Biochemist: What is the target, and where does the binder sit?

Structural biologist: It is a putative DUF2513 protein from Rhodobacterales, possibly just one domain. An antibody Fv covers a mostly helical site, rich in charged side chains, and an adjoining loop. All structures and changes in binding here are predictions, not measurements.

Biochemist: Here are the sequences, numbered sequentially along each chain rather than by an antibody scheme.

Target: MAEMAMWGIDMRRDDELIRKYMFEMEDAPEWVVWFMPDEGDEEGEAKYYHLRLLADEGFLQETGPNGCNFRITNAGHDFIGMMRDEGLWKQMKIRASTVVPRYGLRLLFEVGNAIVRNRLAELGVPLD

Starting Fv: VH: EVQLVESGGGLVQPGGSLRLSCAASGFTIDDYWMSWVRQAPGKGLEWVATISDSGSEKYYLDSVKGRFTISRDSSKNTLYLQMNSLRAEDTAVYYCAPENPILGGYWGQGTLVTVSS VL: DIQMTQSPSSLSASVGDRVTITCKASQNIYKEVAWYQQKPGKAPKTLIYLASNLQTGVPSRFSGSGSGTDFTLTISSLQPEDFATYFCLQAYGTSDTFGQGTKVEIK

What happens with VL Y30S and VL D96T?

Structural biologist: The mutant ranks far lower. In the parent sequence, meaning the best design so far, VL Y30 in CDR-L1 lies against target R119, and VL D96 in CDR-L3 forms a salt bridge with target K90. The mutant cannot be placed reliably, perhaps because it gives up both a ring and a complementary charge.

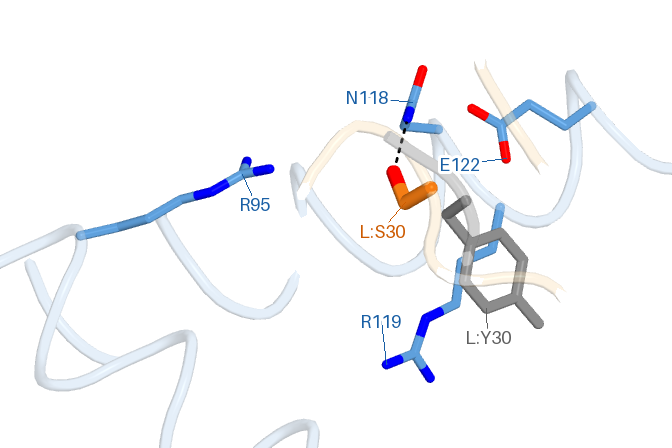
VL Y30S near target R95, N118, R119 and E122, with the old side chain gray, the new one orange and target residues blue. Throughout, dashed lines are the polar contacts of just the one model drawn; some don't hold up in repeat predictions, and the text doesn't count them.

Biochemist: And VH P101R with VL T94D?

Structural biologist: That pair is expected to hurt. VH P101 in CDR-H3 touches target T98, while VL T94 meets target E86 and hydrogen-bonds to K90 through its backbone. Aspartate might repel E86, but the mutant's pose is too uncertain to tell.

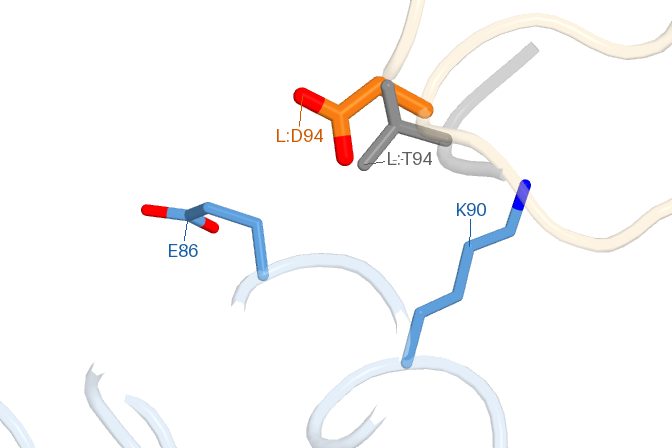
VL T94D beside target E86 and K90.

Biochemist: What about VH D31L, in CDR-H1?

Structural biologist: It outperforms in silico and becomes the parent sequence. Aspartate touches target P101 and forms a salt bridge with R102; leucine rests against both, suggesting that this loop suits a nonpolar partner. Elsewhere, VH N100 gains hydrogen bonds to target S97 and the I94 backbone, although some CDR-H3 packing against T98 goes.

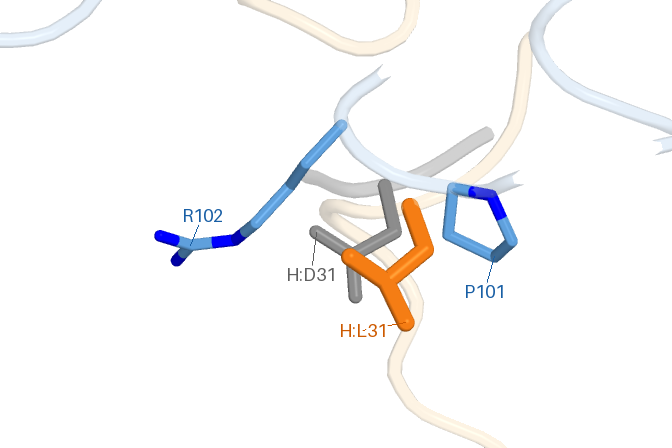
VH D31L with target P101 and R102.

Biochemist: How do VH E57L and VH P101Y fare?

Structural biologist: The modelled interaction gets stronger, and both carry forward. In CDR-H2, VH E57 pairs with target K93 but sits near the like-charged E16. Leucine touches both, giving up the salt bridge along with the likely repulsion. VH P101 by now only grazes target I94, whereas tyrosine lies against T98. Either mutation could account for the gain.

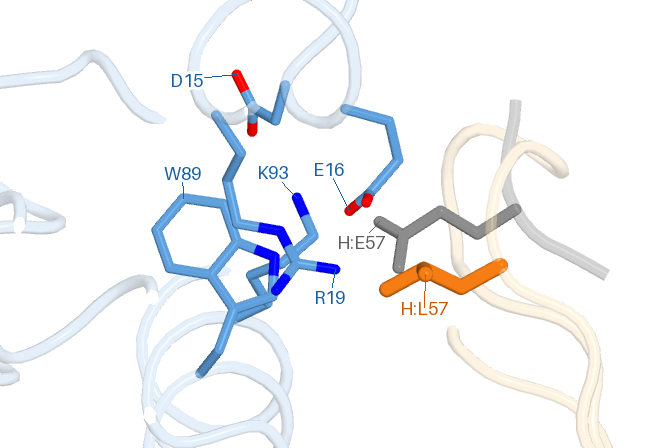
VH E57L among target D15, E16, R19, W89 and K93.

Biochemist: What of VL Y30Q with VL L50W?

Structural biologist: This mutant is far inferior by the score. VL Y30 now spans target R119 and L123, and glutamine keeps only R119. In CDR-L2, tryptophan retains leucine's contact with target R95 and adds T98, but VL K31 loses target E122. Losing the ring at VL 30 or adding bulk at VL 50 may be responsible.

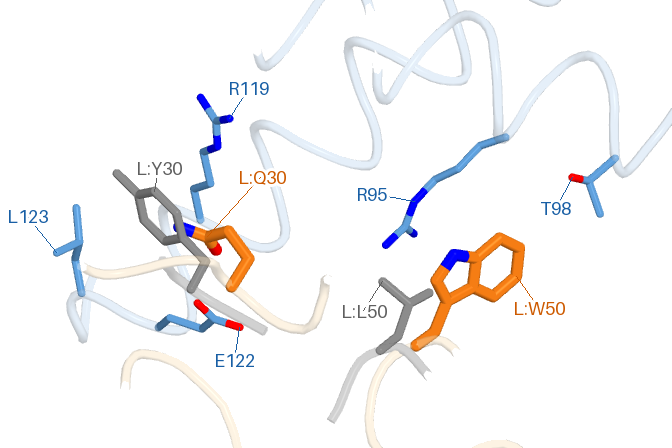
VL Y30Q and VL L50W with target R95, T98, R119, E122 and L123.

Biochemist: And VL Y30F with VL L50I?

Structural biologist: The ranking is about level, so the parent sequence stays. Phenylalanine keeps target R119 and L123 and adds E122, while isoleucine, unlike leucine, hardly reaches R95. A gain and a loss might cancel, or neither may matter much.

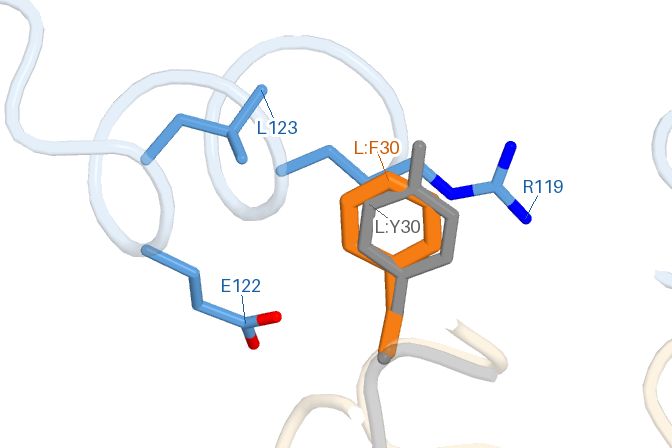
VL Y30F beside target R119, E122 and L123.

Biochemist: How about VH W33L and VH L57Q?

Structural biologist: They are expected to hurt badly. VH W33 in CDR-H1 covers target K90, K93 and I94, and VH L57 touches E16 and K93. No dependable pose emerges for the mutant. Leucine may be a poor substitute for a broad ring against the lysines' hydrocarbon stems, though the glutamine could also contribute.

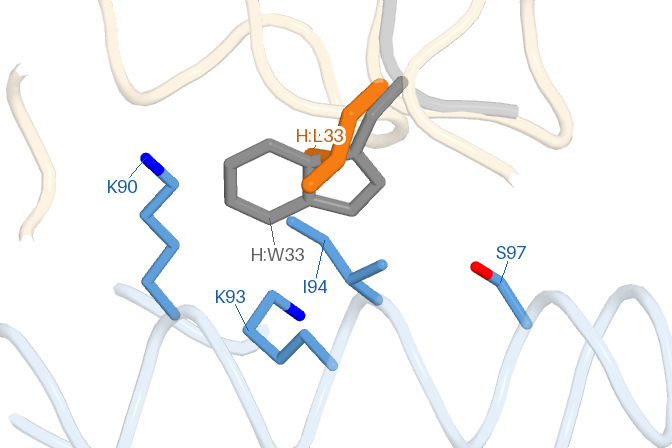
VH W33L, laid onto the parent's pose, with target K90, K93, I94 and S97.

Biochemist: What do VH N100H and VL Y30D do?

Structural biologist: The modelled interaction gets much weaker. VH N100 hydrogen-bonds to target S97, T98 and the I94 backbone; histidine makes no lasting contact. At VL 30, aspartate trades the ring's packing for a salt bridge to target R95 and a hydrogen bond to N118, but approaches the like-charged E122. The new polar contacts apparently cannot offset the losses.

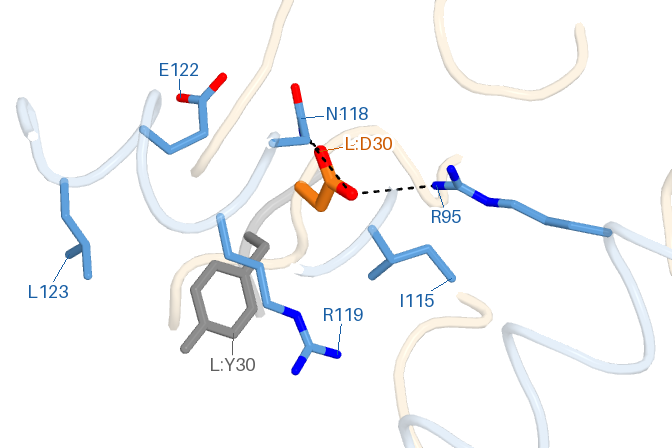
VL Y30D among target R95, I115, N118, R119, E122 and L123.

Biochemist: And VH N100V with VL D96W?

Structural biologist: That mutant ranks far lower, and its placement is unresolved. Valine's side chain cannot make asparagine's hydrogen bonds, and tryptophan cannot replace the salt bridge to target K90. Either loss is a plausible cause.

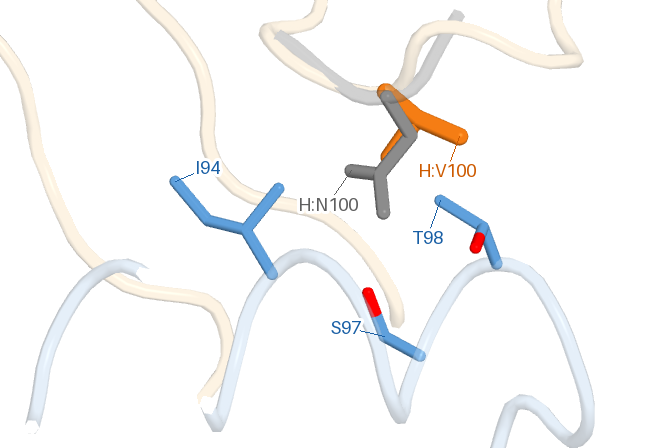
VH N100V near target I94, S97 and T98.

Biochemist: What about VH L57Y and VH Y101N?

Structural biologist: They underperform heavily in silico. Tyrosine might crowd the spot where leucine meets target E16 and K93, and asparagine offers less surface than the ring against T98. Without a trustworthy pose, both remain guesses.

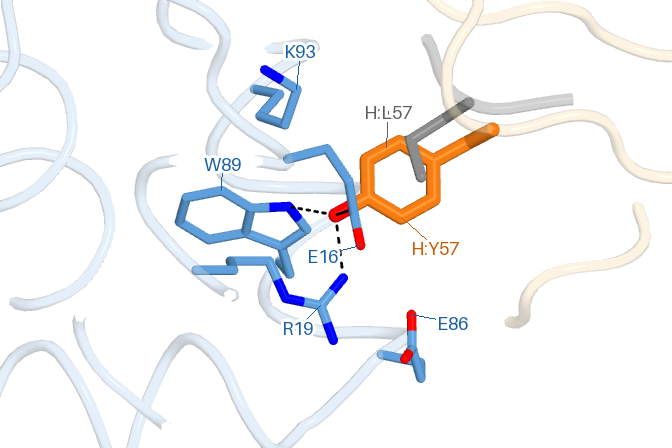
VH L57Y with target E16, R19, E86, W89 and K93.

Biochemist: How does VL K31V with VL E32W compare?

Structural biologist: By the score, it is much inferior. In CDR-L1, VL K31 touches target E122, while VL E32 touches Q91 and forms a salt bridge with R95. The mutant's position is uncertain, but replacing both charges with hydrophobic groups probably suits this charged patch poorly.

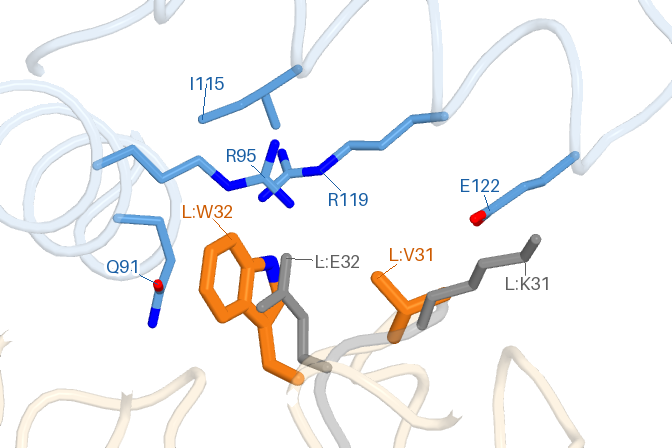
VL E32W and VL K31V with target Q91, R95, I115, R119 and E122.

Biochemist: And VL K31R with VL L50F?

Structural biologist: The pair ranks lower. Arginine preserves lysine's charge but only brushes target E122, and phenylalanine meets R95 as leucine does. The looser E122 contact may matter, though these small differences explain little.

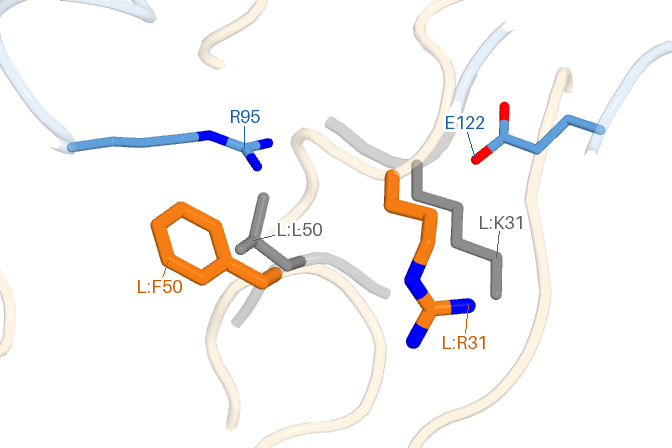
VL K31R and VL L50F beside target R95 and E122.

Biochemist: What happens with VH W33Y and VL Y30F?

Structural biologist: Together they are expected to help, and both join the parent sequence. Tyrosine keeps tryptophan's contacts with target K90 and K93 but loses I94; phenylalanine again adds E122. Nearby, VH Y32 reaches target S97 and VH Y59 hydrogen-bonds to E86, while VH N100 loses its bond to I94. The smaller ring may let VH settle differently, but neither mutation appears alone.

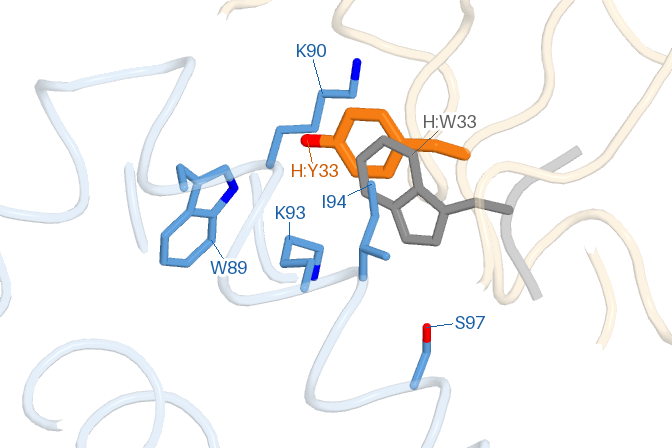
VH W33Y with target W89, K90, K93, I94 and S97.

Biochemist: What about VH S54G and VL E32D?

Structural biologist: This mutant is superior by the score and becomes the parent sequence. In CDR-H2, serine simply touches target E16, whereas glycine hydrogen-bonds to it through the backbone. VH S52 and G55 gain bonds to E16 too, perhaps because glycine lets the loop adjust, though VH D53 comes near that like charge and VH L57 loses contact. The shorter acid at VL 32 gives up target Q91 but forms salt bridges with both R95 and R119. Either mutation may contribute.

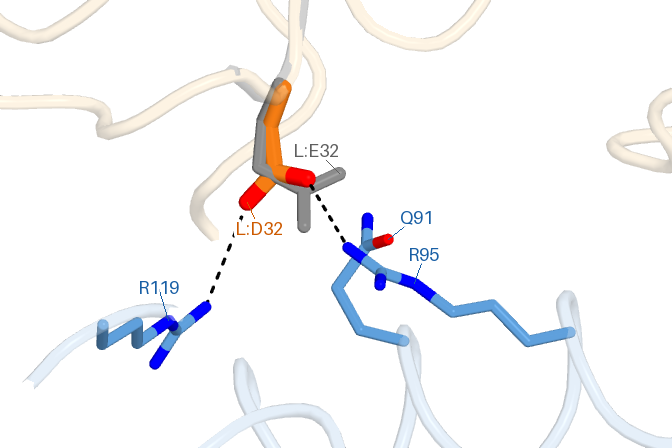
VL E32D with target Q91, R95 and R119.

Biochemist: And VH L31D with VH Y33W?

Structural biologist: Restoring those starting residues makes the modelled interaction weaker. Aspartate touches target P101 and R102 as leucine does, without recovering its salt bridge. Tryptophan regains target I94, but VH S52 and G54 lose their bonds to E16, which may outweigh that contact.

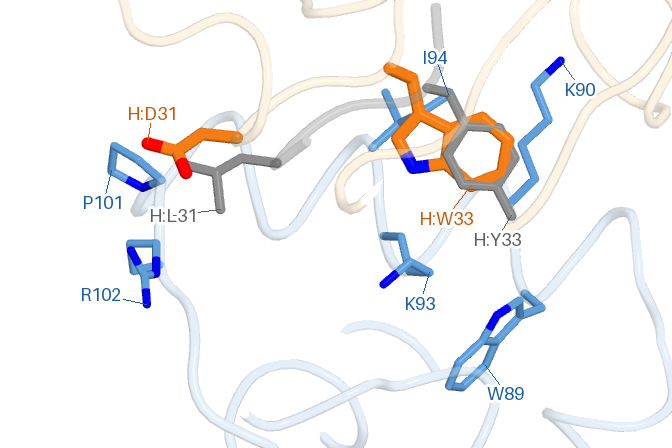
VH L31D and VH Y33W with target W89, K90, K93, I94, P101 and R102.

Biochemist: Which design comes out best overall?

Structural biologist: The one carrying VH D31L, W33Y, S54G, E57L and P101Y, with VL Y30F and E32D. It ranks far higher than the start, and its interface is predicted with confidence.

Its sequence is: VH: EVQLVESGGGLVQPGGSLRLSCAASGFTIDLYYMSWVRQAPGKGLEWVATISDGGSLKYYLDSVKGRFTISRDSSKNTLYLQMNSLRAEDTAVYYCAPENYILGGYWGQGTLVTVSS VL: DIQMTQSPSSLSASVGDRVTITCKASQNIFKDVAWYQQKPGKAPKTLIYLASNLQTGVPSRFSGSGSGTDFTLTISSLQPEDFATYFCLQAYGTSDTFGQGTKVEIK

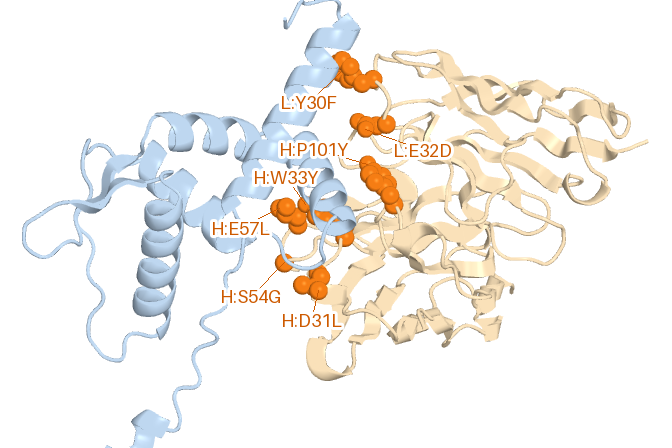
The whole final complex, with the target pale blue, the binder pale orange and side chains that differ from the start as orange spheres.

Biochemist: So what does this target want from a binder?

Structural biologist: The predictions favor rings along its helices: tyrosine at VH 33 against target K90 and K93, tyrosine at VH 101 against I94, R95 and T98, and phenylalanine or tyrosine at VL 30 against R119 and L123. Leucine at VH 31 suits the target's P101 and R102 loop.

They also favor well-placed polar partners: aspartate at VL 32 for target R95 and R119, aspartate at VL 96 for K90, asparagine at VH 100 for S97 and T98, and glycine at VH 54, in a loop that hydrogen-bonds to E16. Lysine at VL 31 and leucine at VL 50 are worth keeping.

They argue against replacing those rings with nonaromatic side chains, swapping the polar partners for hydrophobic ones, or putting larger rings at VL 50. Most mutations come in pairs, however, so only the preference at VH 31 rests on an isolated change.